User: My target is a Brevundimonas SseB protein N-terminal domain-containing protein, possibly just one domain, and my design is a 77-residue minibinder.

Target: MQVPPPEETGAALEAAIIAAQNGGSLDDLASVFMGSHVVVMLAEDPGPAPEAISPLTVSTPEGYLALVVFTTAGKCSTWSRNAPQYPYARQVRADWVLNVVGDEYGVAVNPGEAVGFSMPPHGVARMKARVNN

Starting binder: MIAIAELINKDGELLEYILEGEDPSILKEMKKKIEELEKEGYKLIKLVIETPDGAVAEFDFPFGPKIKKKRRIHIVR

Here is the predicted structure of the unmutated complex.
Amino acid sequence: MQVPPPEETGAALEAAIIAAQNGGSLDDLASVFMGSHVVVMLAEDPGPAPEAISPLTVSTPEGYLALVVFTTAGKCSTWSRNAPQYPYARQVRADWVLNVVGDEYGVAVNPGEAVGFSMPPHGVARMKARVNN
Amino acid sequence: MIAIAELINKDGELLEYILEGEDPSILKEMKKKIEELEKEGYKLIKLVIETPDGAVAEFDFPFGPKIKKKRRIHIVR
Repeated sequence: MQVPPPEETGAALEAAIIAAQNGGSLDDLASVFMGSHVVVMLAEDPGPAPEAISPLTVSTPEGYLALVVFTTAGKCSTWSRNAPQYPYARQVRADWVLNVVGDEYGVAVNPGEAVGFSMPPHGVARMKARVNN
Repeated sequence: MIAIAELINKDGELLEYILEGEDPSILKEMKKKIEELEKEGYKLIKLVIETPDGAVAEFDFPFGPKIKKKRRIHIVR
């Protein structure tokens, strides 16, 4: 990634994460997250309309599997040295991410960064339900 | 709403502080309690927020989220 894209949704998402870290509304974080684009790392070039993807997934100390996403291309680029097996990055809608993970996986946002959070699988399921209403 | 803070002191002893109540008051109270505990030498390592309808967010400190190891998965759509 030669020049990161504008951080229009990424900056708003990071601000909402910071606010929630400091006692702000989880409802606000959920609304901002579901309206955001995030960056995923992939092991294989997804092409324009992928039928299958191999996204970066991790296990957590809490014992669940989580899909890794980043708020910005810059955060993804910084972290990418930790996962050279996943050389492809794609900006995707956050609501698409939650639908892809179903009920089996959680989500980890910005691992290794001060501005980040995670959701266990059952928490993801509930976040999807409240936003879809 | 349930808020759970995990903190650790310099001796490696863990403290879990739990509040239950209504948003936003319990989040403000949790922030104040965390600040008090940090003055006593504790360090916040995790904050978990669960809403009444069951949505959950987990915040790790000073950096997060923590990962254990990478797993390869293949998702077919």

What is the site like?

Expert: It spans target helices, strands and loops, mixing hydrophobic residues such as L26 and F117 with charged ones such as D27, E62 and R126. All structures and binding changes here are computed, not measured. Each round mutates the best design so far, called the reference, and is judged against it.

User: How would binding shift if the binder took on G54Y?

Expert: It would likely weaken sharply. The glycine only grazes target H122, G123 and R126, and the tyrosine variant has no reliable pose. The position may need glycine's small size or backbone freedom.

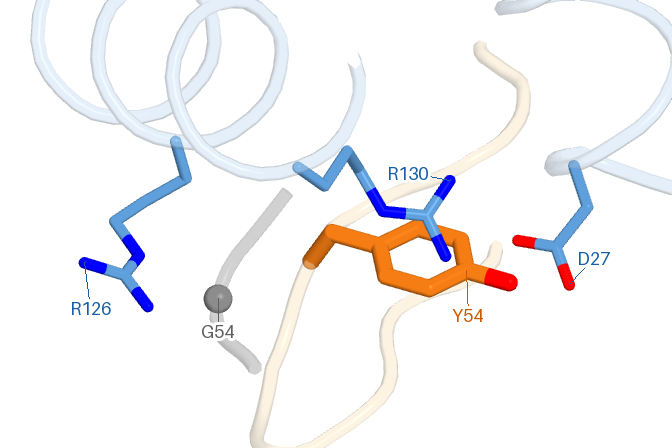
G54Y laid onto the earlier pose, with the old residue gray, the new one orange, and target D27, R126 and R130 blue. These views use one predicted model apiece and draw its polar contacts as dashes; the text counts only contacts that most of the models share.

User: Should I prioritize K70L?

Expert: No, predicted binding falls. The lysine rests against target L56 and A83 and hydrogen-bonds to the target's N82 backbone. Leucine's side chain cannot make that bond, perhaps explaining the variant's uncertain placement.

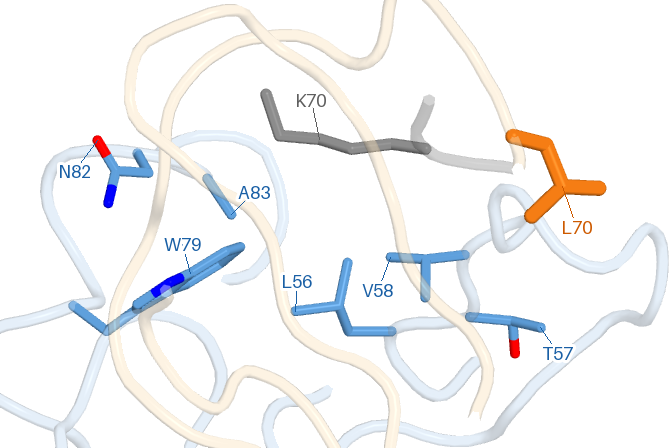
K70L laid onto the earlier pose, near target L56, N82 and A83.

User: Is the V56Y, V76Y version a better binder?

Expert: No, it is predicted to be far poorer. Binder V56 lies against target P120, while binder V76 only brushes target E51 and A52. No dependable pose emerges. Crowding at 56 is plausible, but the mutations are not separated.

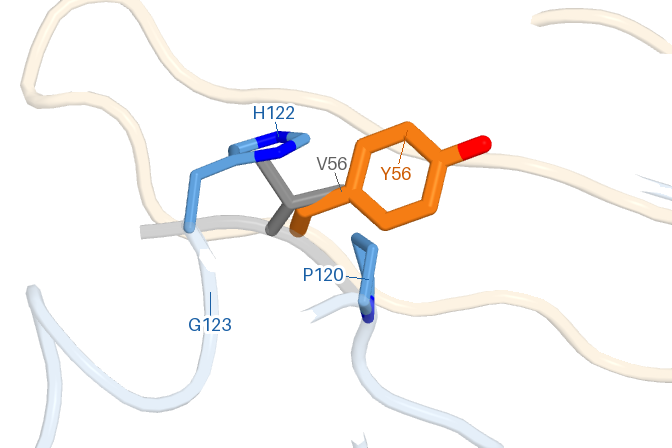
V56Y beside target P120, H122 and G123.

User: If H74R were the only difference, would binding remain the same?

Expert: No, it should increase greatly, and this becomes the reference. The histidine touches target A52 and hydrogen-bonds to target S54, whereas arginine finds no lasting partner. The pose shifts: binder D53 switches its salt bridge from target R130 to R126, and binder A55 and V56 gain target L26 and H122, respectively. Binder T51 and E58 lose their packing against target L26 and P120. Arginine's own contacts do not explain the gain.

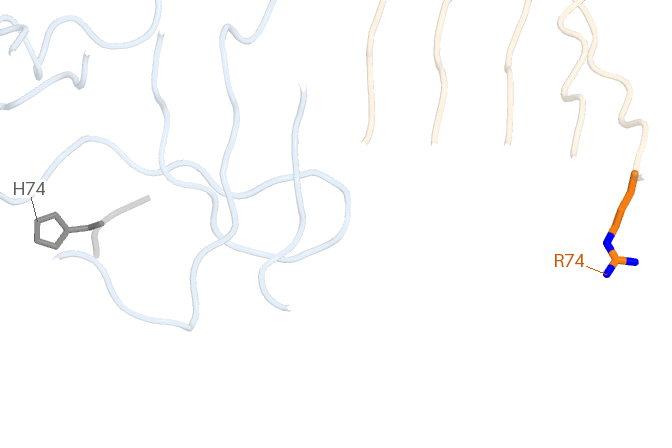
H74R, with the old binder laid onto the new pose.

User: Would you expect V56I to help engage the target?

Expert: No, it should hinder engagement badly. This strand valine sits against target P120 and H122, and with isoleucine the binder cannot be placed reliably. One extra carbon apparently exceeds the available room, consistent with the earlier tyrosine.

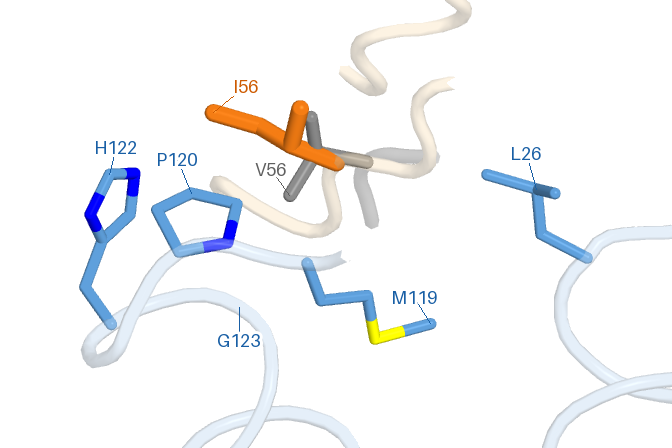
V56I near target M119, P120 and H122.

User: What would F61V do to binding?

Expert: It would probably weaken it greatly. The ring leans on target Q21, and the valine variant has no convincing pose. A short, branched side chain may not reach that glutamine.

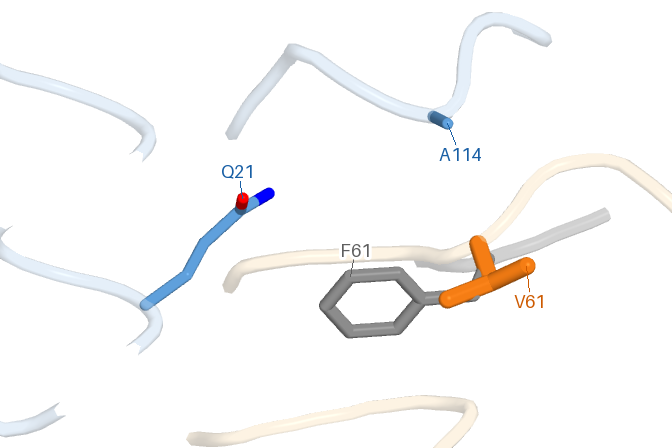
F61V with target Q21 and A114.

User: Should I prioritize A55L with D60K?

Expert: Yes, predicted binding rises, and both enter the reference. Alanine touches target L26 and R126; leucine also reaches D27, A30, M127 and R130, plausibly filling space between the target's helices. The aspartate only skims target E113 and A114, while lysine forms a salt bridge with target E62. Either mutation could supply the gain.

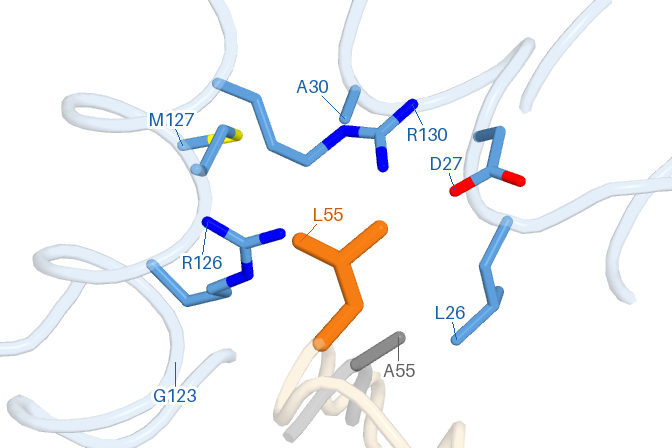
A55L among target L26, A30, R126 and M127.

User: Is the L55Y version better than that reference?

Expert: No, it is modelled as much poorer. Leucine's broad packing gives way to an unresolved pose. Tyrosine's rigid, hydroxyl-tipped ring is probably too large for that space.

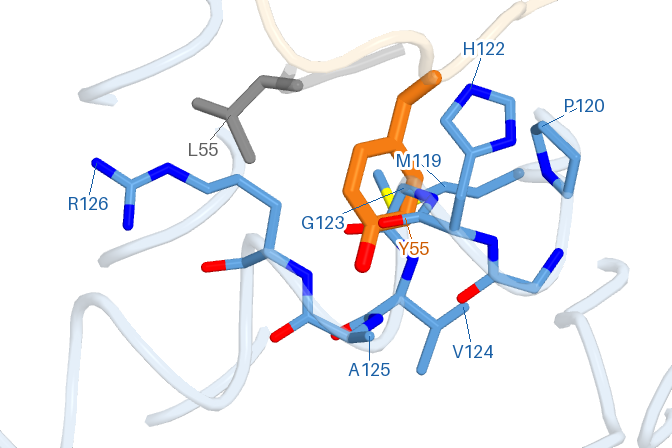
L55Y laid onto the earlier pose, near target P120, H122 and R126.

User: With K60F and K68W, would binding stay the same?

Expert: No, it would likely decrease. Phenylalanine touches target P61 and E62 but gives up the salt bridge. Binder K68 has no stable partner, whereas tryptophan meets a patch including target V58, W79 and P111. The pose shifts, and binder D53 loses target R126. The added contacts apparently do not repay the losses, though neither mutation is isolated.

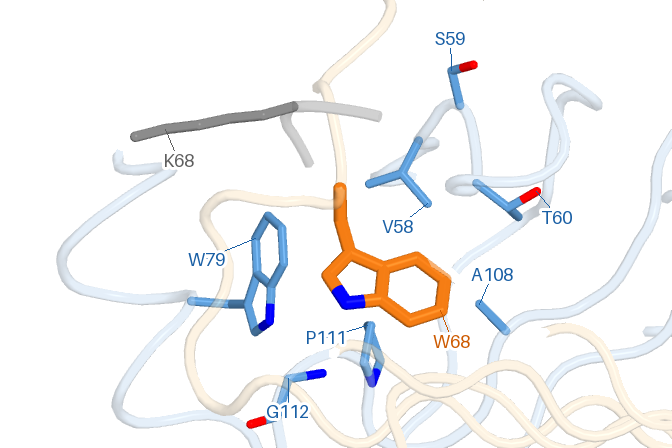
K68W near target V58, W79 and P111, with the old binder laid onto the new pose.

User: Would L27P with F63K help?

Expert: Yes, the pair should help, and both join the reference. Proline touches target G23 just as leucine does, and neither residue at binder position 63 holds a steady contact. The contacts leave this gain unexplained.

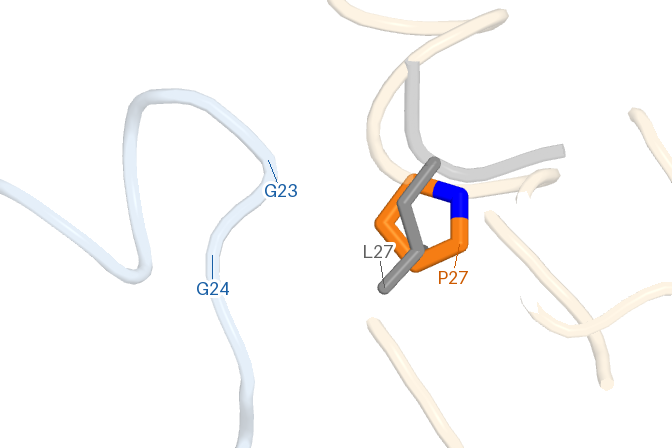
L27P beside target G23 and G24.

User: How would binding shift with L55R?

Expert: It would likely weaken. Arginine gains a salt bridge to target D27 but loses leucine's packing against target L26, A30 and M127, and brings positive charge near target R130. Binder D53 also loses its bridge to target R126. The new charge pair seems a poor trade for hydrophobic fit.

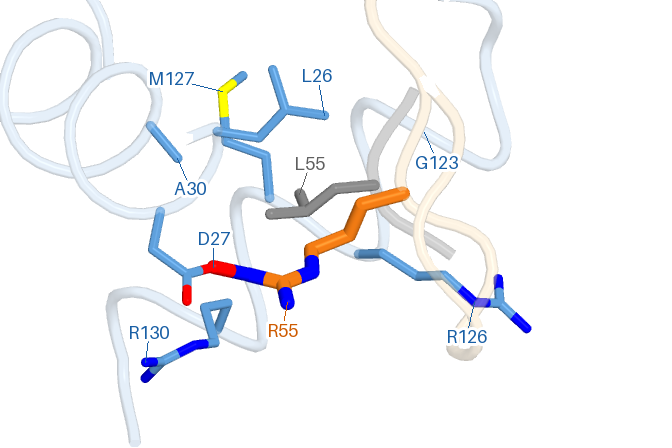
L55R among target L26, D27, R126 and R130.

User: Is P27A with A57M worth prioritizing?

Expert: No, computed binding falls. Alanine at 27 still touches target G23. Methionine extends position 57's reach from target L26 to L29, A30, F117 and M119, but binder L55 loses target L26. Methionine may crowd its neighbor, although removing the proline could also matter.

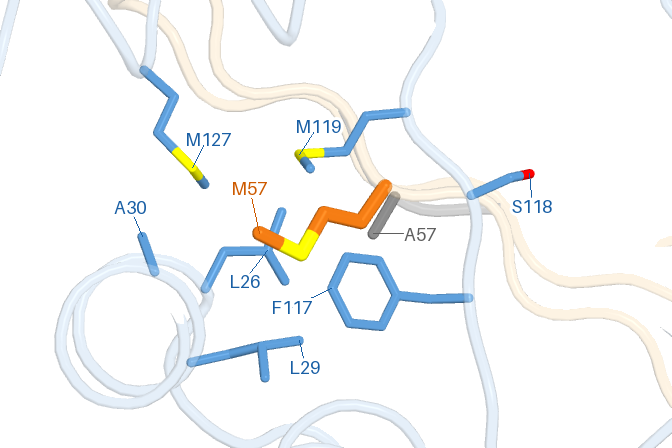
A57M among target L26, L29, F117 and M119.

User: Does G54L make a better binder?

Expert: No, a poorer one is predicted. Like glycine, leucine hardly meets target H122, G123 and R126, so its contacts explain little. Together with tyrosine's result, this suggests the backbone prefers glycine here.

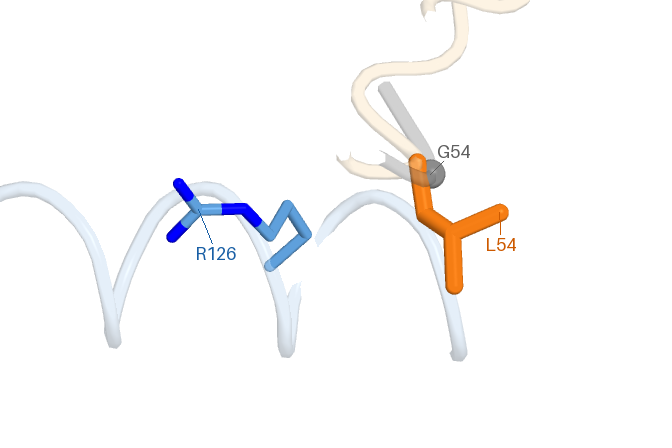
G54L beside target R126.

User: Would binding be unchanged with T51W and L55N?

Expert: No, it is expected to drop steeply. Both original residues touch target L26, and the variant has no trustworthy pose. Tryptophan may crowd that patch, asparagine may be too polar for it, or both.

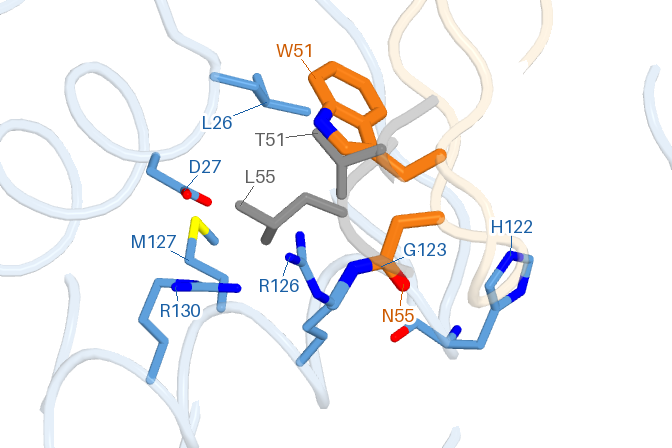
T51W and L55N near target L26, D27 and M127.

User: Would you expect F59V to aid engagement?

Expert: No, it should hinder it severely. The ring nestles among target I17, A20, Q21, L29 and F117, and with valine the placement becomes uncertain. Valine probably leaves this largely hydrophobic pocket underfilled.

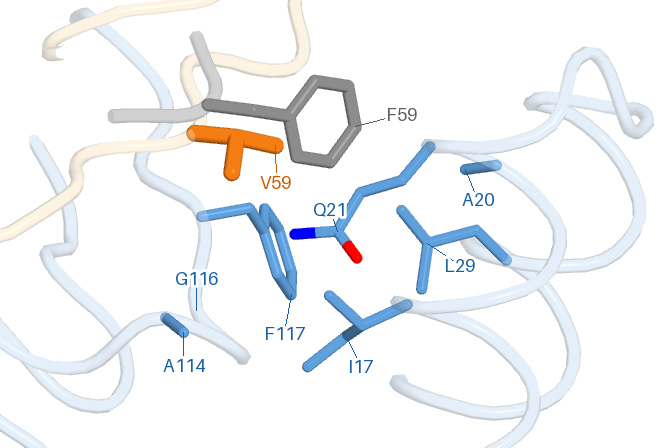
F59V among target I17, A20, Q21, L29 and F117.

User: How would binding respond to K28E with L55D?

Expert: It would probably weaken. Position 28 loosens its contact with target G23. Aspartate forms salt bridges with target R126 and R130, but sits near the target's negative D27 and loses target A30 and M127. Binder D53 again loses target R126. This resembles the arginine trade, though K28E may contribute.

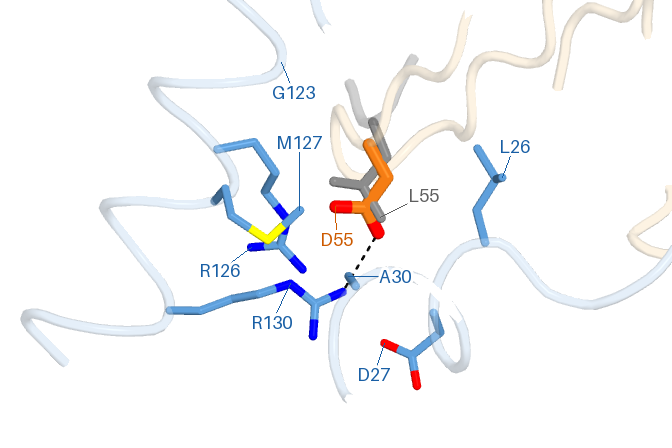
L55D among target D27, R126 and R130.

User: Which design ranks highest overall?

Expert: The one carrying L27P, A55L, D60K, F63K and H74R. It is predicted to bind far better than the start, with a confidently modelled interface.

Its sequence: MIAIAELINKDGELLEYILEGEDPSIPKEMKKKIEELEKEGYKLIKLVIETPDGLVAEFKFPKGPKIKKKRRIRIVR

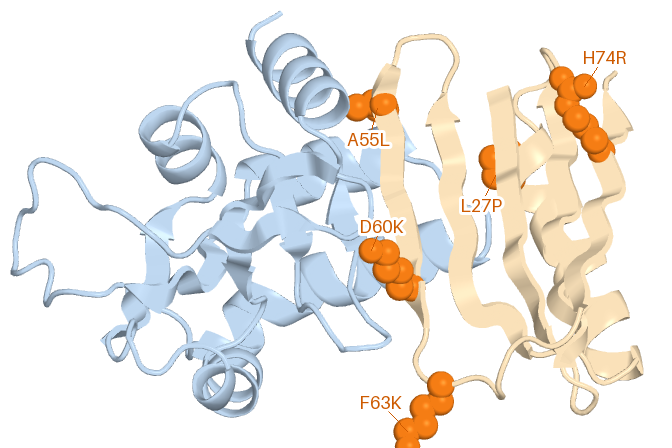
The whole complex, with the target pale blue, the binder pale orange, and side chains that differ from the start as orange spheres.

User: What does this target want from a binder?

Expert: The predictions favor a binder strand that pairs, through E58, with the backbone of target S118 and carries closely fitted side chains. On the binder, that means leucine at 55 between the target helices, valine at 56, and phenylalanine at both 59 and 61. Glycine suits 54, and 57 is probably best kept small.

Around this core, the favored design pairs binder K46 and K60 with target E62, and binder D53 with target R126 and R130. It also keeps binder R74 and the P27, K63 pair, for reasons the contacts do not reveal.

The predictions disfavor enlarging binder positions 54 or 56, shrinking 59 or 61, and placing aromatic or charged residues at 55. They also caution against gaining new contacts at the expense of existing packing and salt bridges.